# Shaping a minibinder for a CBS domain-containing protein

How can a small protein cover a water-repelling patch while accommodating the charged side chains around it? That is the problem at this site on a CBS domain-containing protein, where valine, isoleucine and phenylalanine lie close to aspartate and arginine.

Target sequence: MKVSDAMTSQVSVARPTDSIRKVAETMAKVDSGVVPVVDDGKVVGLVTDRDIVLRVVAEGRSFDSAVSEVMSDGEVLSVKEDDVLADATAKMANNQVRRLVVLNDAGNLTGILSLGDVAKDYGAKQVGKTLEEISQEPGEAAH

The binder has 63 residues, with two helices and a C-terminal loop facing the target.

Starting sequence: SHKEYVAKALRLKRRFRENLKLYAKVQTVAKAGSKKAQKKLARIAKKLLRMQKKVADEYPFDV

The predicted pose of the binder on its target:
């Protein structure tokens, strides 16, 4: 089973200067908890509904602020469409991330793979093993 | 069952995002000076924080 078989392929993206309001509206409209941030053709970050609650709502910040102010500030890890799904799941566990961006052979963003996507195809037992590995030290899981 | 667990997670996450969108809308009215909207905004903020914690505690994978 390949990454492209399980991934979310209808991905709405944001620019770094897009408002948090626009991003939150997009999340609700497309029923997605994550929006990649793309600048000059390159994925420069991810923003999640959790990020917005913890970094905007909890701090009383304006939803008119730019998404770049609250997006993840670490490297955005990627896989390819034709990668083996089990290897991609292992990559999430090894790097303690819950999502990977998916690129085609030309390096263009084509989707996002999440633990939720894996759970739909592999079932709870495999996802449970991965969640345990993501939740272990040395650091908190990203996203 | 696994299917029931996933379906419950999806429903909760959808409601969470709907409340986030509502927060954004009410914030605009609250910033314009409505005291009623300011009180509503505070209530929605508390709800979002409780929901975020519930999602993190009970549905730790992203669906």
């Amino acid at each position: 089973m390949k990454v492209s078989d399980a991934m979310t392929s209808q991905v709405s993206v944001a620019r770094p200067t897009d408002s948090i309001r626009k991003v939150a509206e997009t999340m609700a409209k497309v029923d997605s908890g994550v929006v990649p941030v793309v600048d000059d053709g390159k994925v420069v970050g991810l923003v999640t509904d959790r990020d917005i609650v913890l970094r905007v709502v909890a701090e009383g910040r304006s939803f008119d602020s730019a998404v770049s102010e609250v997006m993840s500030d670490g490297e955005v890890l990627s896989v390819k469409e034709d990668d083996v799904l089990a290897d991609a799941t292992a990559k999430m566990a090894n790097n303690q991330v819950r999502r990977l961006v998916v690129l085609n052979d030309a390096g263009n963003l084509t989707g996002i793979l999440s633990l939720g996507d894996v759970a739909k195809d592999y079932g709870a037992k495999q996802v449970g093993k991965t969640l345990e590995e993501i939740s272990q030290e040395p650091g908190e899981a990203a996203h | 069952s696994h299917k029931e667990y996933v379906a419950k997670a999806l429903r909760l996450k959808r409601r969470f995002r709907e409340n986030l969108k509502l927060y954004a809308k009410v914030q605009t009215v609250a910033k314009a000076g409505s005291k009623k909207a300011q009180k509503k905004l505070a209530r929605i903020a508390k709800k979002l924080l409780r929901m975020q914690k519930k999602v993190a505690d009970e549905y730790p994978f992203d669906v």

All structures and binding effects described here are predicted by computation, not measured. Each step makes one substitution in the parent sequence, meaning the best design so far, and the parent changes only where stated.

## Step 1: Y23R

Problem: Binder Tyr23, in helix 1, rests against target Val57 and Phe63. What happens with arginine in its place?

Solution: Predicted binding is far weaker. Arginine reaches the same residues, but binder Leu49 loses target Val53. A charged group is probably a poor substitute for an aromatic ring on this nonpolar surface.

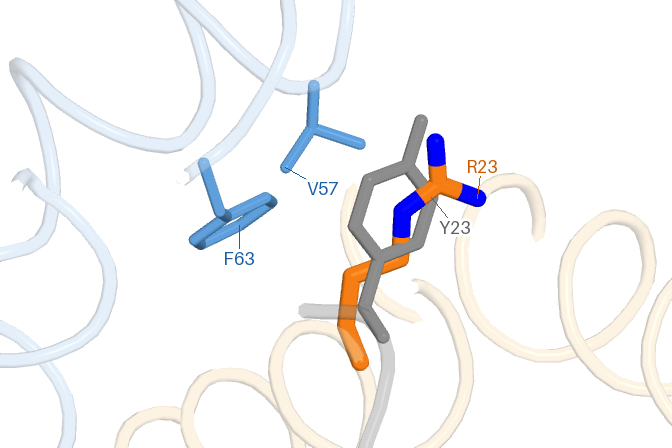
Y23R beside target Val57 and Phe63, with the old side chain gray, the new one orange and target residues blue. Here and below, any dashes link polar atoms that lie close in one sampled model; only those that persist from model to model count as bonds in the text.

## Step 2: R14K

Problem: Binder Arg14, in helix 1, forms a salt bridge with target Asp31. How does lysine compare?

Solution: It ranks about the same. Lysine touches Asp31 without the bridge, suggesting that this ion pair contributes little.

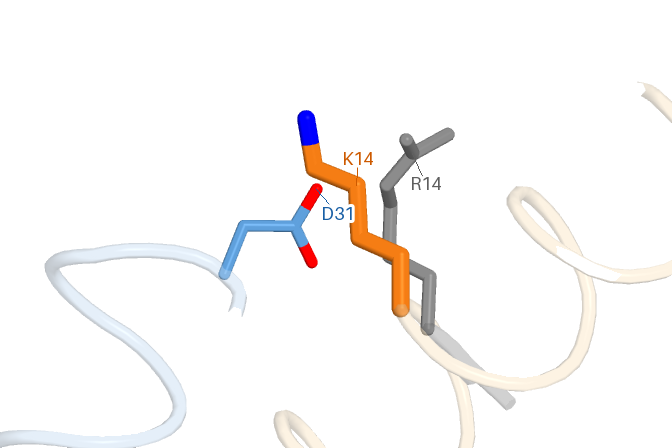
R14K beside target Asp31.

## Step 3: Q52F

Problem: In helix 2, binder Gln52 lies against target Arg50, Val53 and Leu54. What does phenylalanine do here?

Solution: The variant scores far below the parent. The ring keeps those neighbors, but binder Leu48 and Leu49 both lose target Val53. Its bulk may disturb how the helix sits.

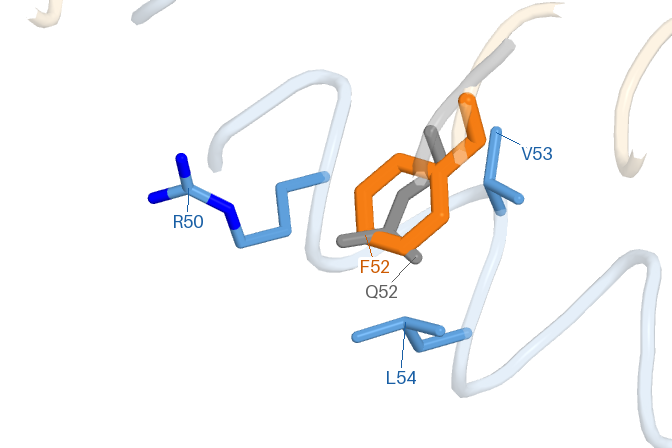
Q52F with target Arg50, Val53 and Leu54.

## Step 4: L20F

Problem: Binder Leu20, in helix 1, nestles among target Ala24, Asp49, Ile52 and Phe63. How does phenylalanine fare?

Solution: It ranks worse. The ring trades target Phe63 for Val53, binder Gln27 loses its packing against Phe63, and binder Lys13 nears the like charge of target Arg99. A rigid ring seems to fit this space less well.

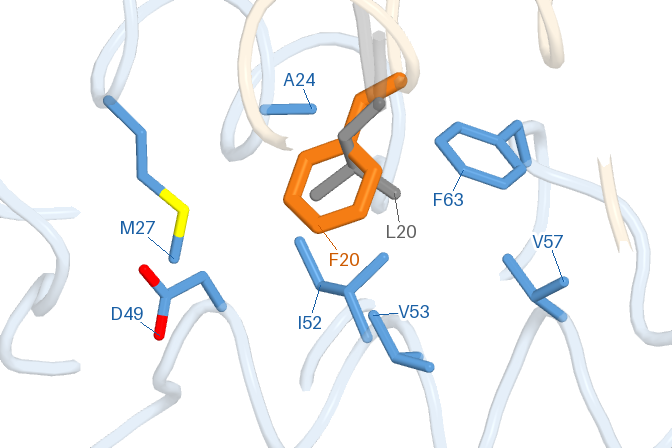
L20F among target Ala24, Asp49, Ile52, Val53 and Phe63.

## Step 5: F61V

Problem: In the binder's terminal loop, Phe61 touches target Ala119, Val127 and Leu131. What if it shrinks to valine?

Solution: Predicted binding is essentially unchanged. Valine keeps only Val127, and binder Asp62 loses its packing against target Arg99. The ring's wider reach appears dispensable.

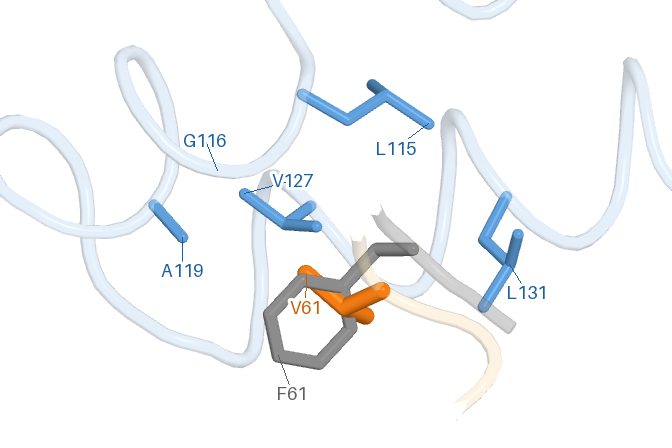
F61V near target Ala119, Val127 and Leu131.

## Step 6: K31M

Problem: Binder Lys31, in helix 1, makes a hydrogen bond to target Ser62 and a salt bridge to Asp64. What follows from using methionine?

Solution: The two designs rank about level. Methionine simply leans on Ser62. Competition from water may leave the lost polar links with little net value.

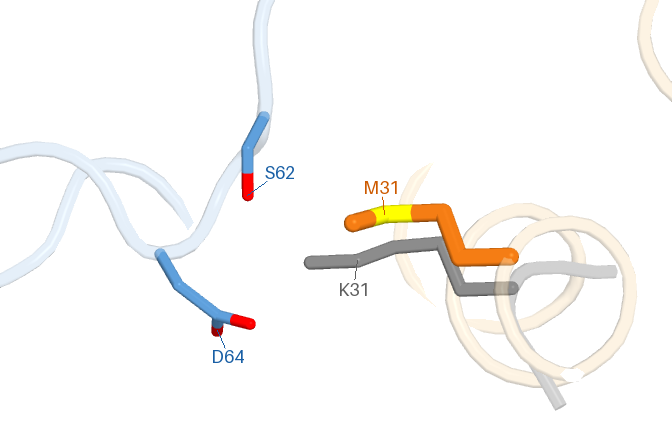
K31M with target Ser62 and Asp64.

## Step 7: D62Q

Problem: Binder Asp62, in the loop, forms a salt bridge with target Arg99 and a backbone hydrogen bond with Gly116. What does glutamine change?

Solution: The ranking hardly moves. Glutamine only grazes target Arg98 and Gly116, so the aspartate's interactions are probably not essential.

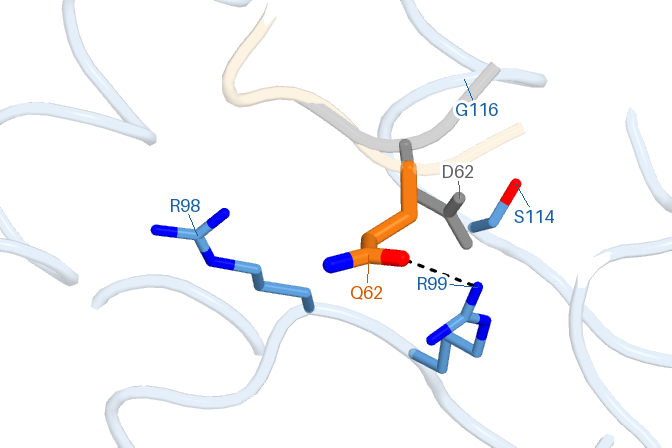
D62Q near target Arg98, Arg99 and Gly116.

## Step 8: A24D

Problem: Binder Ala24, in helix 1, touches target Phe63, and its backbone hydrogen-bonds to target Arg21. How does aspartate compare?

Solution: Predicted binding is weaker. Aspartate gains a salt bridge to Arg21, but binder Thr28 loses its hydrogen bond to that arginine, and binder Leu20 and Gln27 lose some packing. The new ion pair apparently does not repay the disruption.

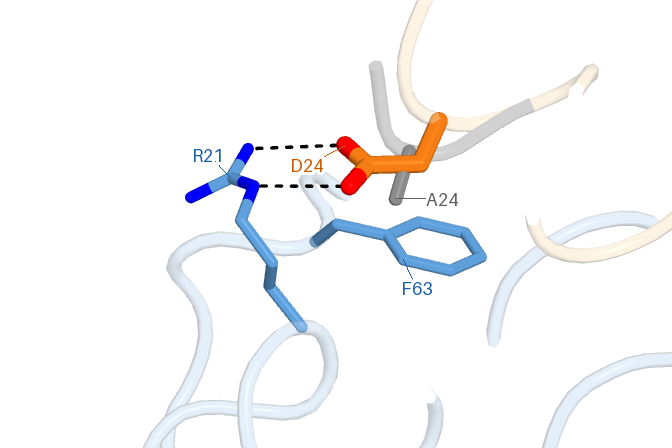
A24D beside target Arg21 and Phe63.

## Step 9: L48F

Problem: From helix 2, binder Leu48 meets target Val53 and Val57. What is the effect of phenylalanine?

Solution: The design ranks far worse. The ring retains only Val57, and binder Leu49 shifts from target Val53 to Ala58. As in step 3, added bulk seems to pull these positions away from Val53.

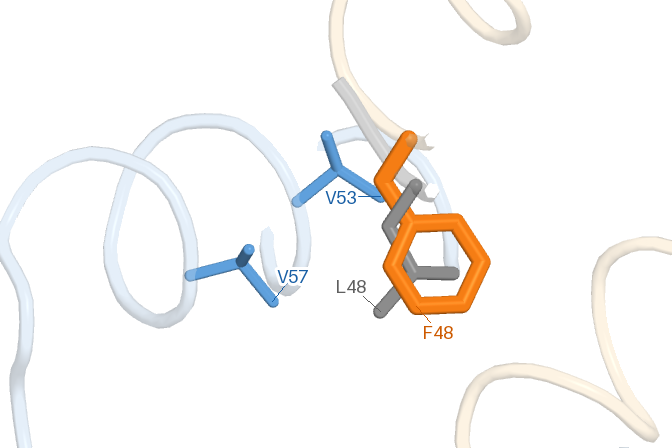
L48F with target Val53 and Val57.

## Step 10: L49M

Problem: Binder Leu49, also in helix 2, contacts target Val53. What if it becomes methionine?

Solution: It scores about even with the parent. Methionine touches target Ala58 instead, and one nonpolar contact may stand in for the other.

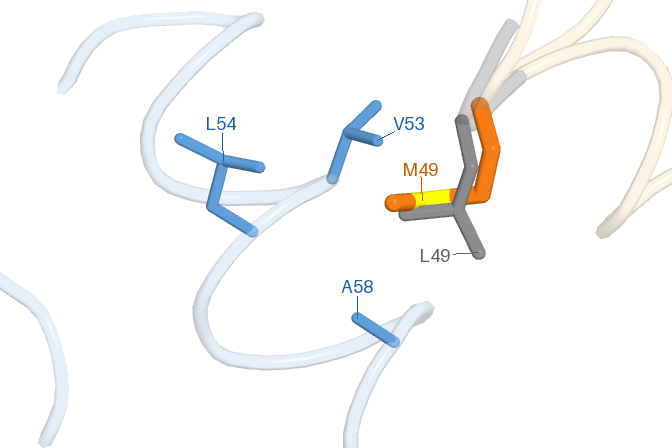
L49M near target Val53 and Ala58.

## Step 11: K21V

Problem: Binder Lys21, in helix 1, lies along target Glu25 and Ala28. How does valine fare?

Solution: Predicted binding is stronger, and K21V enters the parent sequence. Valine keeps Glu25 but not Ala28, and binder Gln27 loses its packing against target Phe63. These contacts do not explain the gain.

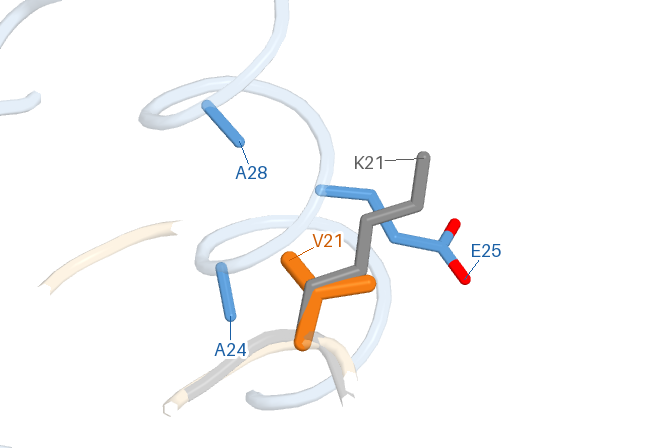
K21V beside target Glu25 and Ala28.

## Step 12: Q27H

Problem: Binder Gln27, in helix 1, hydrogen-bonds to the backbone of target Arg61 and Phe63. What happens with histidine?

Solution: This variant scores below the parent. Histidine touches target Ser62 and makes neither bond. Its ring probably cannot reproduce the bonding geometry of glutamine's amide.

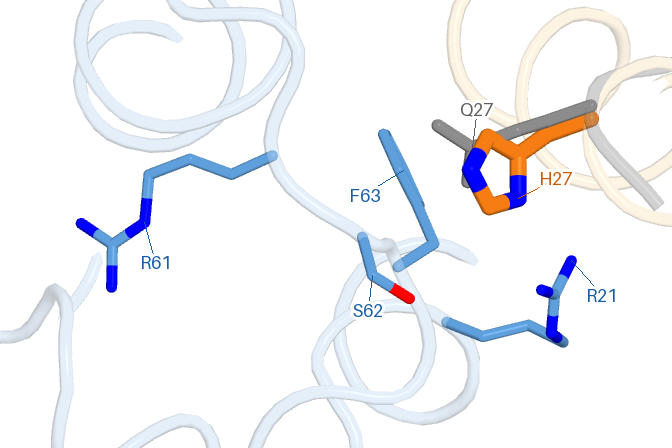
Q27H with target Arg61, Ser62 and Phe63.

## Step 13: F61E

Problem: In the current parent, the binder's loop residue Phe61 touches target Leu115 and Val127. What does glutamate do?

Solution: It ranks better, so F61E is carried forward. Glu61 meets target Leu115, Gly116 and Ala119 and forms a backbone-to-backbone hydrogen bond with Gly116, although binder His2 loses its bond to Ala119. The benefit may come from a repositioned loop more than from the charge.

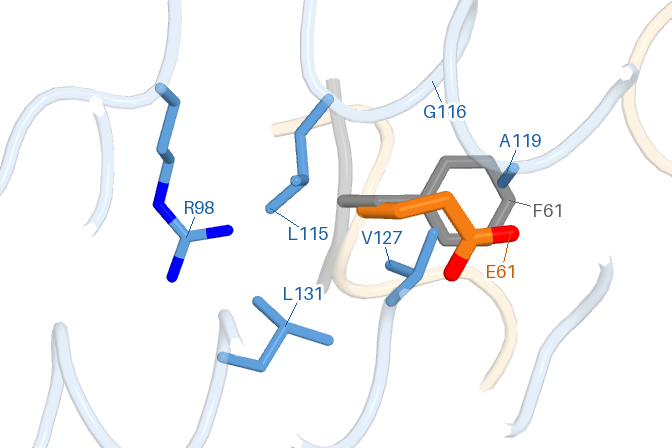
F61E near target Leu115, Gly116, Ala119 and Val127.

## Step 14: L20M

Problem: Binder Leu20 still sits among target Ala24, Asp49, Ile52 and Phe63. How does methionine compare?

Solution: Predicted binding stays about the same. Methionine keeps all these partners, though binder Leu49 loses target Val53. A flexible chain probably adapts where phenylalanine's ring does not.

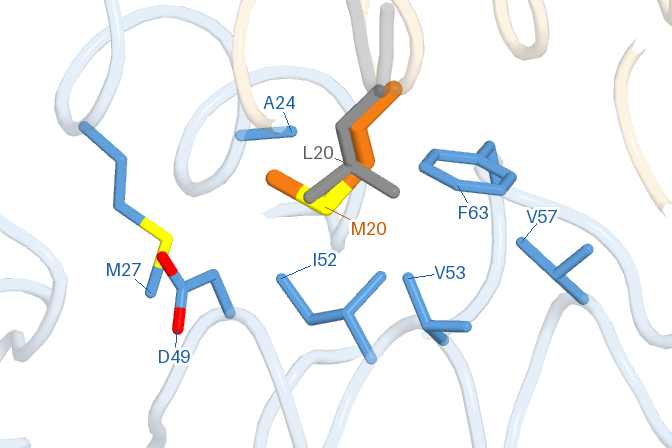
L20M among target Ala24, Asp49, Ile52 and Phe63.

## Step 15: K31M

Problem: Binder Lys31 retains its links to target Ser62 and Asp64. What does methionine do in the K21V+F61E parent?

Solution: Again the ranking is about level. Only a touch on Ser62 remains, supporting the inference that these polar links add little.

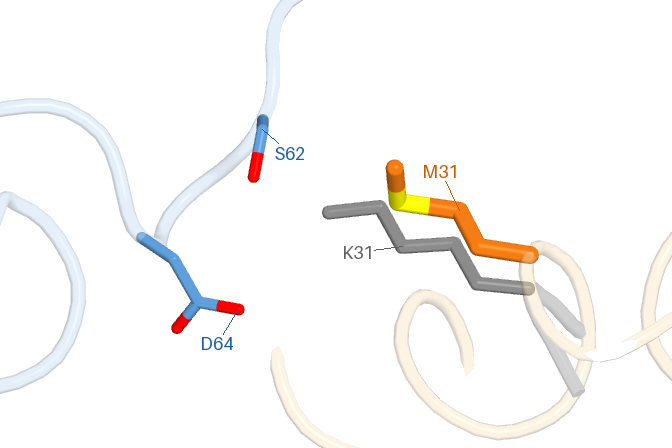
K31M beside target Ser62 and Asp64.

## Step 16: R17M

Problem: Binder Arg17, in helix 1, forms salt bridges with target Asp31 and Asp49 and contacts Met27, Ala28, Ser32 and Gly33. What if methionine replaces it?

Solution: The variant scores much like the parent. Methionine lies against target Met27, Ala28, Asp31 and Ser32, while binder Lys13 takes up a bridge to Asp49. Retained packing and this replacement pair may offset the lost bridges.

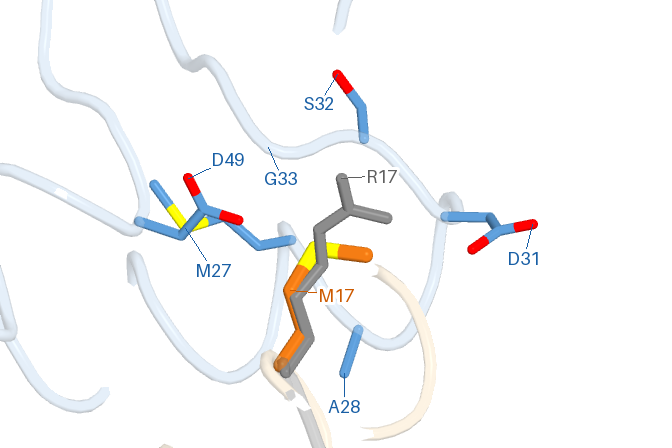
R17M with target Met27, Ala28, Asp31, Ser32 and Asp49.

## Step 17: V6L

Problem: Early in helix 1, binder Val6 touches target Lys120. What is the effect of leucine?

Solution: There is no clear change in predicted binding. Leucine finds no lasting target contact, which suggests a peripheral position.

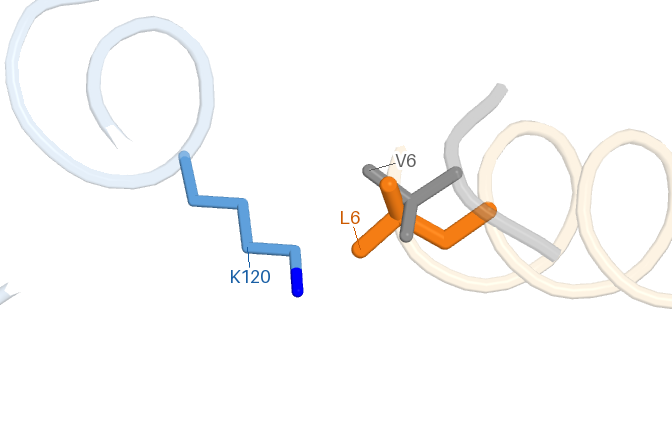
V6L near target Lys120.

## Step 18: V6W

Problem: What if binder Val6, still against target Lys120, becomes tryptophan?

Solution: This too ranks about the same. The ring reaches target Ala119 as well as Lys120, so extra contact here seems to count for little.

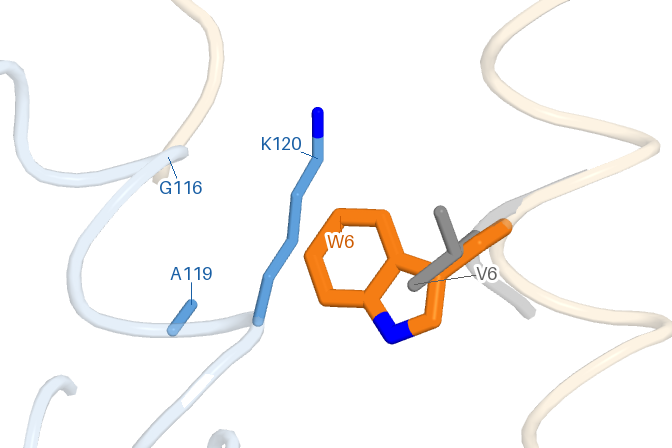
V6W near target Ala119 and Lys120.

## Step 19: D62F

Problem: In the binder's loop, Asp62 now hydrogen-bonds through its backbone to target Arg99. How does phenylalanine fare?

Solution: It scores above the parent, and D62F is kept. The ring lies over target Gly116 and Ala119, whose small size probably leaves it room against their helix. Changes elsewhere may contribute: binder His2 regains its bond to target Ala119, binder Leu10 reaches target Lys120, and binder Lys13 pairs with target Asp49.

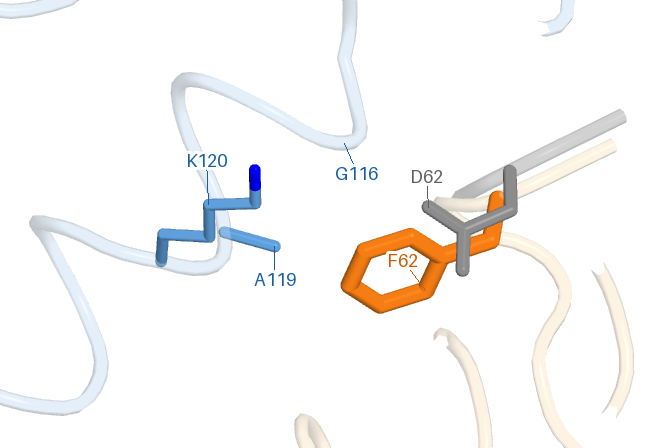
D62F with target Gly116, Ala119 and Lys120.

## What this target wants from a binder

The best design overall is K21V+F61E+D62F. It ranks far better than the start, and its interface is predicted with confidence.

Final sequence: SHKEYVAKALRLKRRFRENLVLYAKVQTVAKAGSKKAQKKLARIAKKLLRMQKKVADEYPEFV

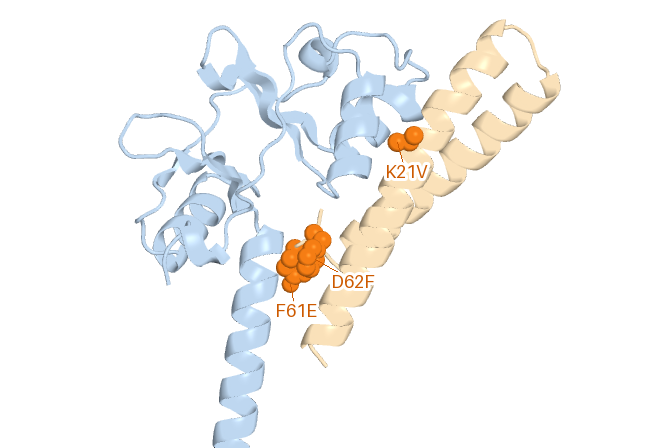
The final complex, with the target pale blue, the binder pale orange and the K21V+F61E+D62F side chains as orange spheres.

The predictions favor a closely fitted core over target Ile52, Val53, Val57 and Phe63. On the binder, that means leucine or methionine at 20, tyrosine at 23, a small alanine at 24, leucine at 48 and glutamine at 52, with Gln27 bonding to the adjacent target backbone. Binder Phe16 also contacts this patch, but its contribution is untested.

Around the core, the predictions prefer valine to lysine at binder position 21, and a loop with glutamate at 61 and an aromatic ring at 62 against target Gly116 and Ala119. That ring is tested only alongside Val21 and Glu61. Binder positions 6, 14, 17, 31 and 49 tolerate the substitutions tried, and individual salt bridges appear to matter less than fit.

The predictions disfavor phenylalanine at binder positions 20, 48 and 52, the charged residues tried at 23 and 24, and histidine in place of the amide at 27.